Mutations in a minibinder against a Clostridiaceae rhodanese-like protein

The surface covered by the binder was a mostly helical patch on a rhodanese-like domain-containing protein from Clostridiaceae. Leucine, isoleucine and phenylalanine side chains lay there among acidic residues and arginines. The binder, 66 residues long, met this patch with two helices. All structures and outcomes here were computed, and none was tested by experiment.

Target sequence: MYKDIDITESIKLIDENKDLIILDVRTEEEYKEDGYIKNAKLIPLGRLLFSIDELDGYEDSPILVYCRRGSRSMQACEILEDNGFTELYNMMGGFSKLVNEGPKELWNK

Starting binder: RPPSRRSRERRRRRRRRLREVYRKYYHQLTAYIEENGDDDDDDDEPEFLFYLLYRIIYNRVEAEEQ

A model of the two together, with the target as the first chain:
């Protein structure tokens, strides 16, 4: 039961939730070369099931999941939902839209 | 009323089984992608294969548990 939210709501969620987990499910190359949202934790989609224990204790915490354009992060939300995570947000438009339309202060390159 | 102990143990057992099966095929898939993948293409297609693998395995493990 994840929620698709747009860039505006994603920015608001980041600003208003100090305990928000920001999960980047892109490749390591995308993370290193294209930039990333500040404080994002990188777990590429293909490795998510192996690394899910890194999220132990946060099953009920808010998690914002993003990828480049929103497709892989939707799939990640489904995997996390299957594994007991209850407050999931999929960032529609992904990192690409954030870079083009959002504040530069939210991300590093 | 708290979730049952059997329900929590079943969930943990399922996750271990899923991870076990997924790991076996994951290495084959990554080797295939490294030998045949493009650097400049849309990232959705290779990562979709990981999701598809996960979904197939999830359905099989779920069927095993009945």
């Amino acid at each position: 039961m994840y929620k698709d939210i747009d860039i505006t709501e994603s920015i608001k969620l980041i600003d208003e939730n100090k305990d928000l987990i920001i999960l980047d499910v892109r490749t390591e190359e995308e993370y290193k070369e294209d930039g990333y949202i500040k404080n994002a934790k990188l777990i590429p989609l293909g490795r998510l099931l192996f690394s899910i224990d890194e999220l132990d204790g946060y099953e009920d915490s808010p998690i914002l999941v993003y990828c480049r354009r929103g497709s892989r992060s939707m799939q990640a939300c489904e995997i996390l939902e299957d594994n007991g995570f209850t407050e999931l947000y999929n960032m529609m438009g992904g990192f690409s839209k954030l870079v083009n339309e959002g504040p530069k202060e939210l991300w590093n390159k | 009323r708290p979730p049952s102990r059997r329900s929590r143990e079943r969930r943990r057992r399922r996750r271990r089984r899923l991870r076990e099966v997924y790991r076996k095929y994951y290495h084959q898939l990554t080797a295939y992608i490294e030998e045949n993948g493009d650097d400049d293409d849309d990232d959705d297609e290779p990562e979709f294969l990981f999701y598809l693998l996960y979904r197939i395995i999830y359905n099989r493990v779920e069927a095993e548990e009945q």

Each variant was built on and compared with the template, the best design up to that point. Mutated residues always belonged to the binder.

The first variant had threonine in place of Arg15, a first-helix residue that packed on the target's Ile52, formed a salt bridge with Asp53 and hydrogen-bonded to Asn83. The mutation was predicted to stabilize the complex, and the variant became the template. Thr15 kept only a hydrogen bond to Asn83, but the binder's Arg11 now reached the target's Asn83 and Gly84, and Arg12 paired with its Glu59. The shorter side chain may have let these neighbours settle, outweighing contacts lost here and elsewhere.

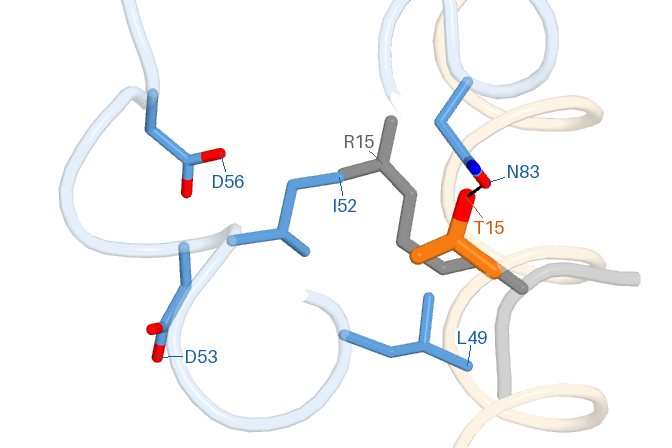
Threonine (orange) in place of Arg15 (gray), with target residues in blue, including Ile52, Asp53 and Asn83. Here and below, any dashes link polar atoms that lie close in one sampled model; a bond that most other predictions lack is treated as absent in the text.

Leucine went in place of Pro3, a loop residue with no lasting hold on the target. Expected affinity was essentially unchanged, and the template stayed. The leucine found no partner either.

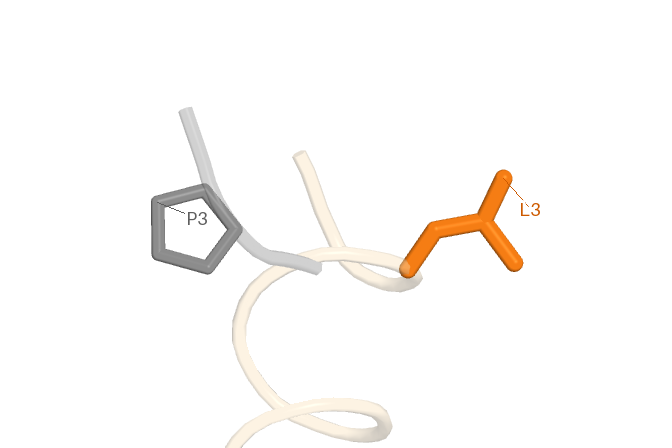
Leucine in place of Pro3, with the old binder overlaid on the new pose and no target residue nearby.

Lysines in place of Arg12 and Arg23 came with phenylalanine in place of Tyr54. The arginines had touched the target's Glu59 and Phe50, respectively, while the tyrosine lay against Leu49 and Ile79 and hydrogen-bonded to Asp82 and Asn83. This was a far poorer predicted binder, with no reliable placement on the target. Losing the tyrosine hydroxyl was a plausible cause, though the lysines could have contributed.

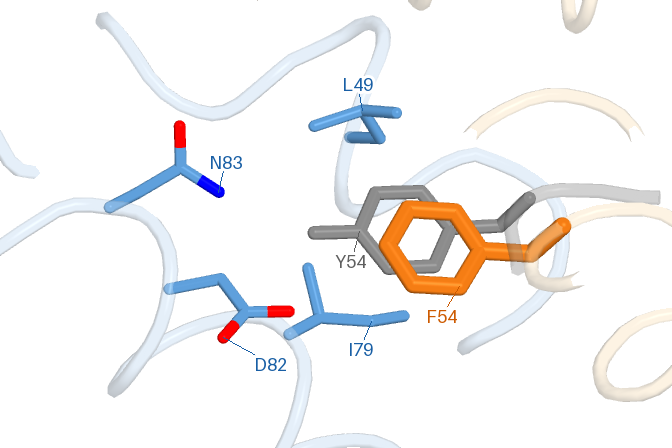
Phenylalanine in place of Tyr54, near the target's Leu49, Ile79, Asp82 and Asn83.

The next variant carried histidine in place of Arg23, methionine in place of Tyr26 and lysine in place of Arg55. Arg23 and Tyr26 had rested on the target's Phe50, Tyr26 also on Gly46, and Arg55 had bridged Glu78 and Asp82. Affinity was expected to fall sharply, and the binding mode became uncertain. Lysine kept the charge but lacked arginine's broad guanidinium group, which may have mattered alongside the altered packing.

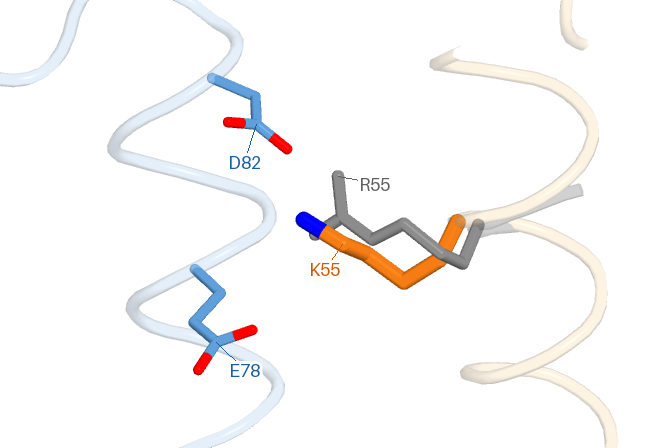
Lysine in place of Arg55, beside the target's Glu78 and Asp82.

Phenylalanine was tried in place of Tyr51, which lay on the target's Gln75, Glu78 and Ile79 from the second helix and hydrogen-bonded to Glu78. The change was predicted to destabilize the complex. The ring packed as before, but the hydrogen bond went, as did the salt bridge from the binder's Arg55 to the target's Asp82. In this template the hydroxyl apparently helped organize those polar contacts.

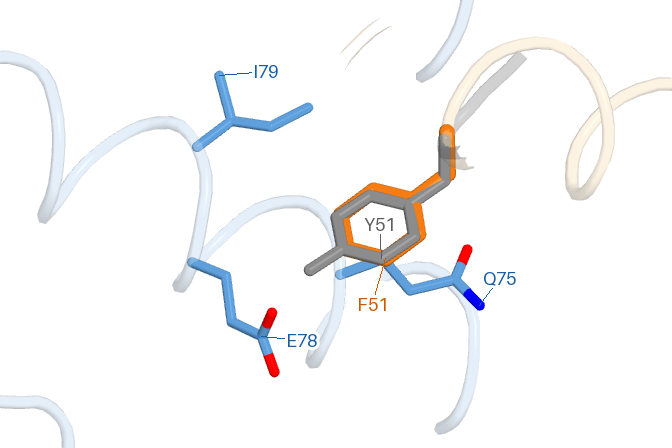
Phenylalanine in place of Tyr51, against the target's Gln75, Glu78 and Ile79.

Tyrosine in place of Arg23, aspartate in place of Tyr26 and histidine in place of the binder's Phe50 altered residues that together covered the target's Gly46 and Phe50. The result was a much poorer predicted binder without a dependable pose. Glycine leaves backbone exposed for a ring to lie on, and more polar replacements probably suited that spot badly.

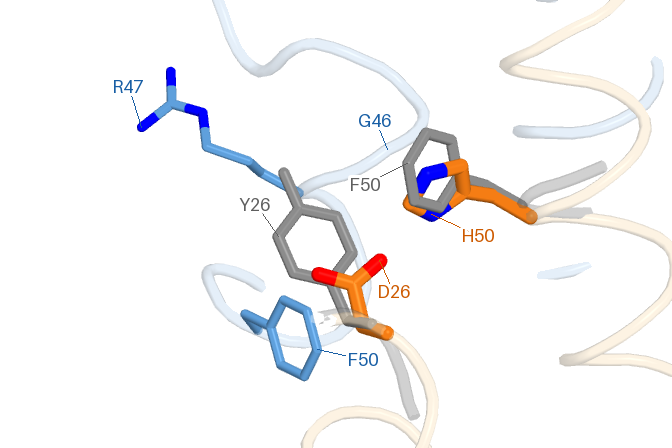
Aspartate in place of Tyr26 and histidine in place of the binder's Phe50, near the target's Gly46, Arg47 and Phe50.

Another variant had glycine in place of Tyr22, phenylalanine in place of Tyr54 and leucine in place of Tyr58. Tyr22 had hydrogen-bonded to the target's Gly46 backbone and packed on Leu49 and Phe50; Tyr54 had spanned Leu49, Ile79, Asp82 and Asn83; Tyr58 had leaned on Asp82. The set was predicted to destabilize the complex severely, and no trustworthy arrangement emerged. Stripping away both aromatic surface and hydroxyl groups was the likely reason.

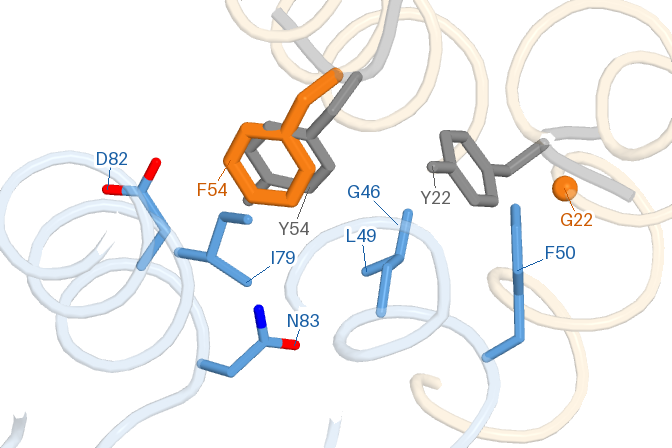
Glycine in place of Tyr22 and phenylalanine in place of Tyr54, with the target's Gly46, Leu49, Phe50, Ile79 and Asp82.

Leucine in place of Tyr26, tyrosine in place of the binder's Phe50 and lysine in place of Arg55 followed. The old rings had sat over the target's Gly46, and the arginine between Glu78 and Asp82. These mutations were expected to reduce affinity greatly. With the binder's position unresolved, no single cause could be identified, although each substitution was fairly mild.

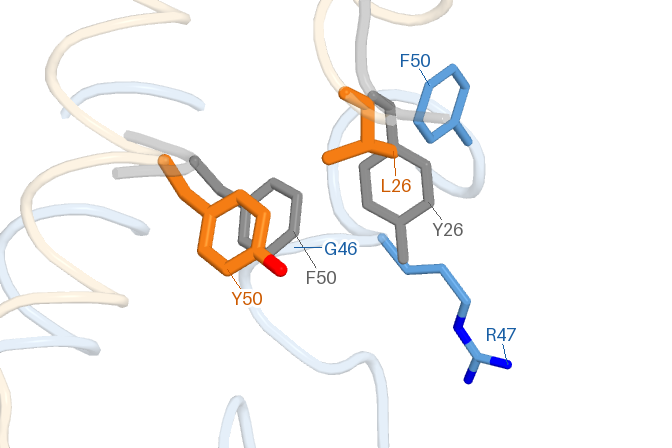
Leucine in place of Tyr26 and tyrosine in place of the binder's Phe50, near the target's Gly46, Arg47 and Phe50.

Lysine in place of Pro2 and alanine in place of Glu9, neither a contact position, accompanied proline in place of Asp43, which sat near the target's like-charged Glu30. This was a better predicted binder, and all three mutations entered the template. Pro43 packed on the target's Thr27, Glu30 and Arg72, while the binder's Glu47 traded its Arg72 salt bridge for a hydrogen bond to the Gly46 backbone. Relieving repulsion with a residue suited to the start of a helix may have helped, but the proline was never tested alone.

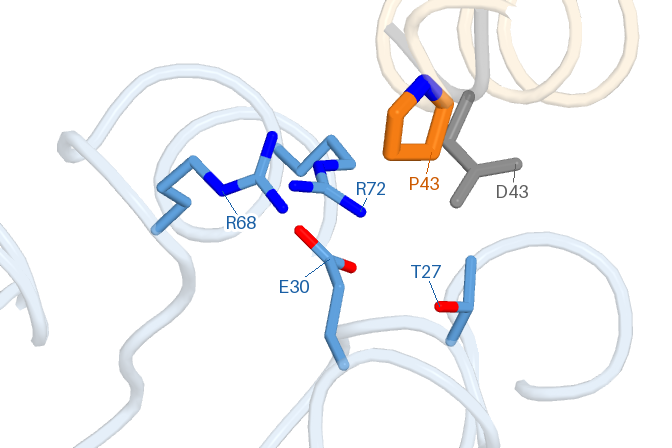
Proline in place of Asp43, near the target's Thr27, Glu30, Arg68 and Arg72.

Aspartate in place of Arg55 reversed the charge that paired with the target's Glu78 and Asp82. It was expected to reduce affinity and was dropped. Asp55 made no stable contact, as would follow from a short acid facing other acids. New contacts from the binder's Tyr26 and Asp42 to the target's Arg47 and Arg69 evidently did not compensate.

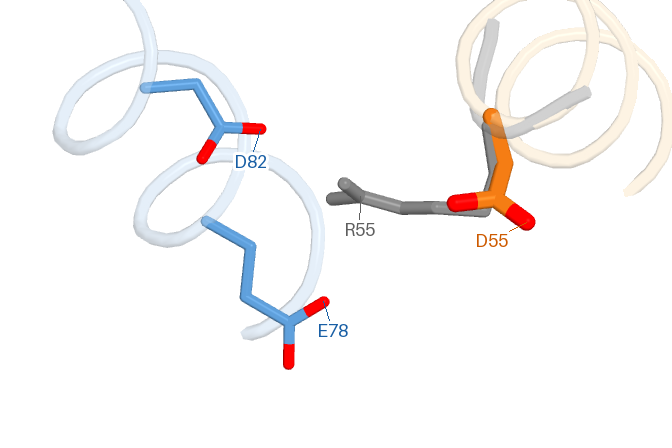
Aspartate in place of Arg55, opposite the target's Glu78 and Asp82.

Asparagine was put in place of Arg1, which did not engage the target. The variant was a comparable predicted binder and was not kept. The asparagine likewise stayed clear of the interface.

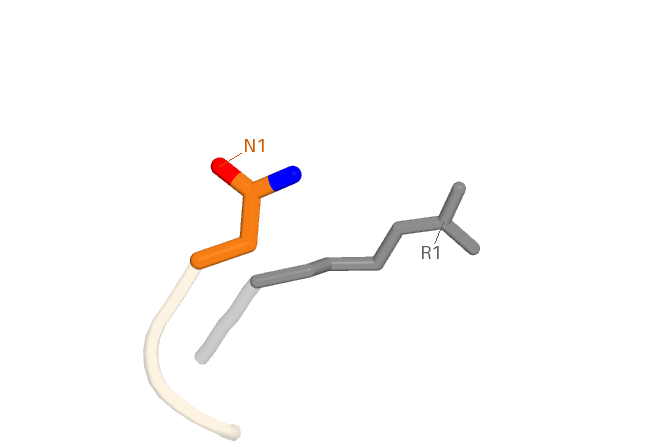
Asparagine in place of Arg1, with no target residue in range.

Leucine in place of Pro3, still without a target partner, was tried on the newer template. Predicted stability hardly moved, so the template stood. Leu3 again made no steady contact.

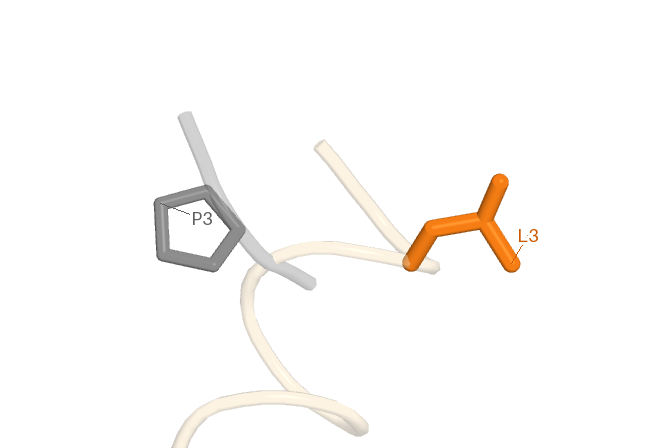
Leucine in place of Pro3, with the earlier binder superimposed and no target residue close by.

Histidine in place of Arg12, tyrosine in place of Thr15 and leucine in place of Tyr51 came together. Arg12 had paired with the target's Asp56 and Glu59, Thr15 had bonded to Asn83, and Tyr51 had covered Gln75, Glu78 and Ile79. The combination was predicted to destabilize the complex greatly, leaving its geometry in doubt. Lost charge, crowding at position 15 and the missing ring were all possible causes.

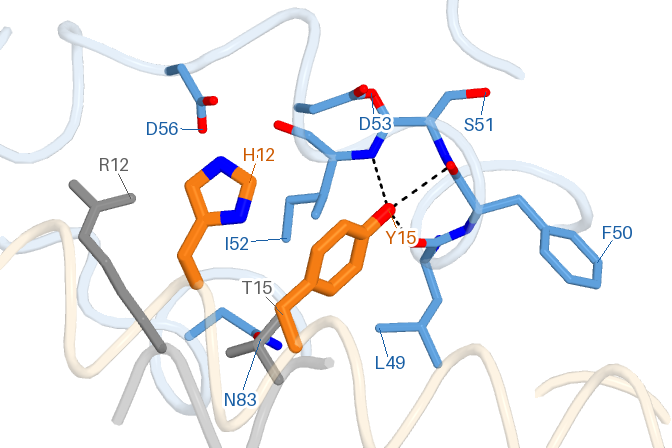
Tyrosine in place of Thr15 and histidine in place of Arg12, near the target's Ile52, Asp53, Asp56 and Asn83.

Glutamines in place of Asp42 and Tyr51 were combined with histidine in place of Phe48. Asp42 and Phe48 had only grazed the target's Arg68 and Gln75, whereas Tyr51 lay firmly on the Ile79 patch. A far poorer predicted binder resulted, with no convincing pose. Removing the ring at position 51 seemed the likeliest cause, though it was not isolated.

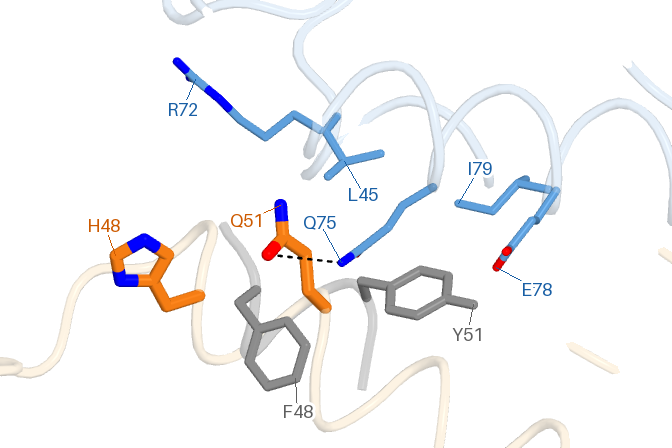
Glutamine in place of Tyr51 and histidine in place of Phe48, near the target's Gln75, Glu78 and Ile79.

A further variant had lysine in place of Leu18, arginine in place of Pro43 and aspartate in place of Glu47. Leu18 had brushed the target's Leu49 and Asn83, Pro43 had met Thr27, Glu30 and Arg72, and Glu47 had touched Leu45, Gly46 and Arg72. Expected affinity dropped steeply, and the binder could not be placed with confidence. New positive charges near the target's Leu49 and Arg72 may have been poorly tolerated.

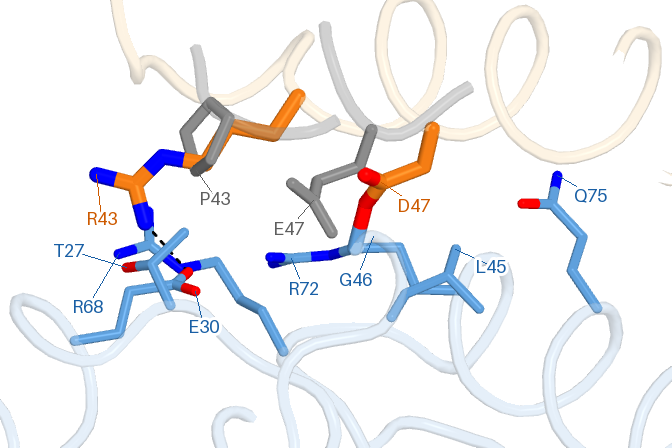
Arginine in place of Pro43 and aspartate in place of Glu47, near the target's Glu30, Leu45, Arg68 and Arg72.

Valine in place of Leu18, glycine in place of Glu47 and phenylalanine in place of Tyr51 shrank side chains that faced the target's Leu49, Leu45 and Glu78, respectively. Together they were expected to enhance affinity, and this became the template. Val18 and Gly47 made only glancing contact, Phe51 kept the ring's packing, and the binder's Tyr26 gained contact with the target's Gly46. Since Phe51 alone had been unfavorable earlier, its effect probably depended on context. Less bulk may have allowed a closer fit, but the contacts did not clearly explain the gain.

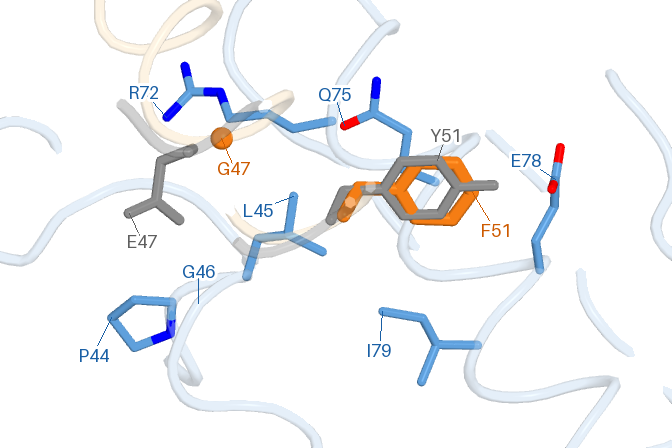
Glycine in place of Glu47 and phenylalanine in place of Tyr51, near the target's Leu45, Arg72, Gln75 and Ile79.

Asparagine in place of Arg1, valine in place of Arg11 and leucine in place of Val21 were tested next. Only Arg11 had touched the target, at Asn83 and Gly84. Predicted affinity stayed about level, and the template was retained. Val11 still packed on Asn83, suggesting that this edge did not require arginine.

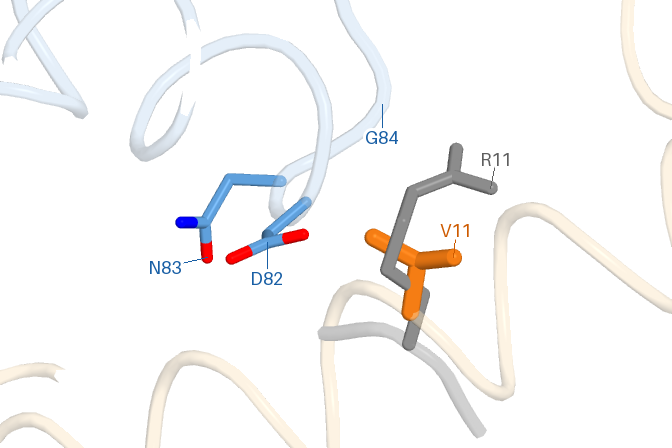
Valine in place of Arg11, beside the target's Asp82, Asn83 and Gly84.

Glutamate in place of Asp42 was joined by serines in place of the binder's Gly47 and Phe50. Asp42 had paired with the target's Arg69, Gly47 had skimmed Leu45, Arg72 and Gln75, and the ring had covered Gly46. The variant was predicted to destabilize the complex strongly and had no well-defined pose. Uncovering Gly46 was a plausible cause, inseparable from the other changes.

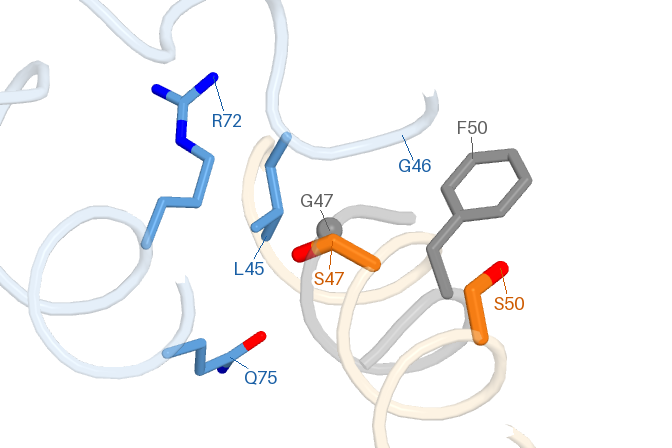
Serines in place of the binder's Gly47 and Phe50, near the target's Leu45, Gly46, Arg72 and Gln75.

The best design overall carried Lys2, Ala9, Thr15, Val18, Pro43, Gly47 and Phe51. It was a far better predicted binder than the starting design, with a confidently modelled interface.

Best binder: RKPSRRSRARRRRRTRRVREVYRKYYHQLTAYIEENGDDDDDPDEPGFLFFLLYRIIYNRVEAEEQ

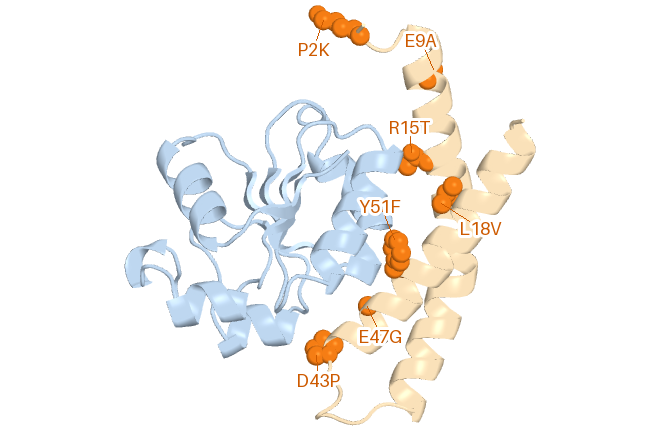
The complete complex, with the target pale blue, the binder pale orange and side chains that differ from the start as orange spheres.

The predictions favored an aromatic core, with the binder's Tyr22, Tyr26 and Phe50 over the target's Gly46, Leu49 and Phe50, a ring at position 51 on Ile79, and Tyr54 and Tyr58 against Asp82. Around it they favored complementary charges: the binder's Arg55 at the target's Glu78 and Asp82, Arg19 at Asp53, and Asp42 and Asp44 at Arg69 and Arg72. Compact residues suited binder positions 15, 18, 43 and 47, although only Thr15 was tested alone, and changes at positions 1 and 3 made little difference. The predictions argued against an acid at position 55, and possibly at 43, and against removing the core rings, though that evidence came from combined mutations.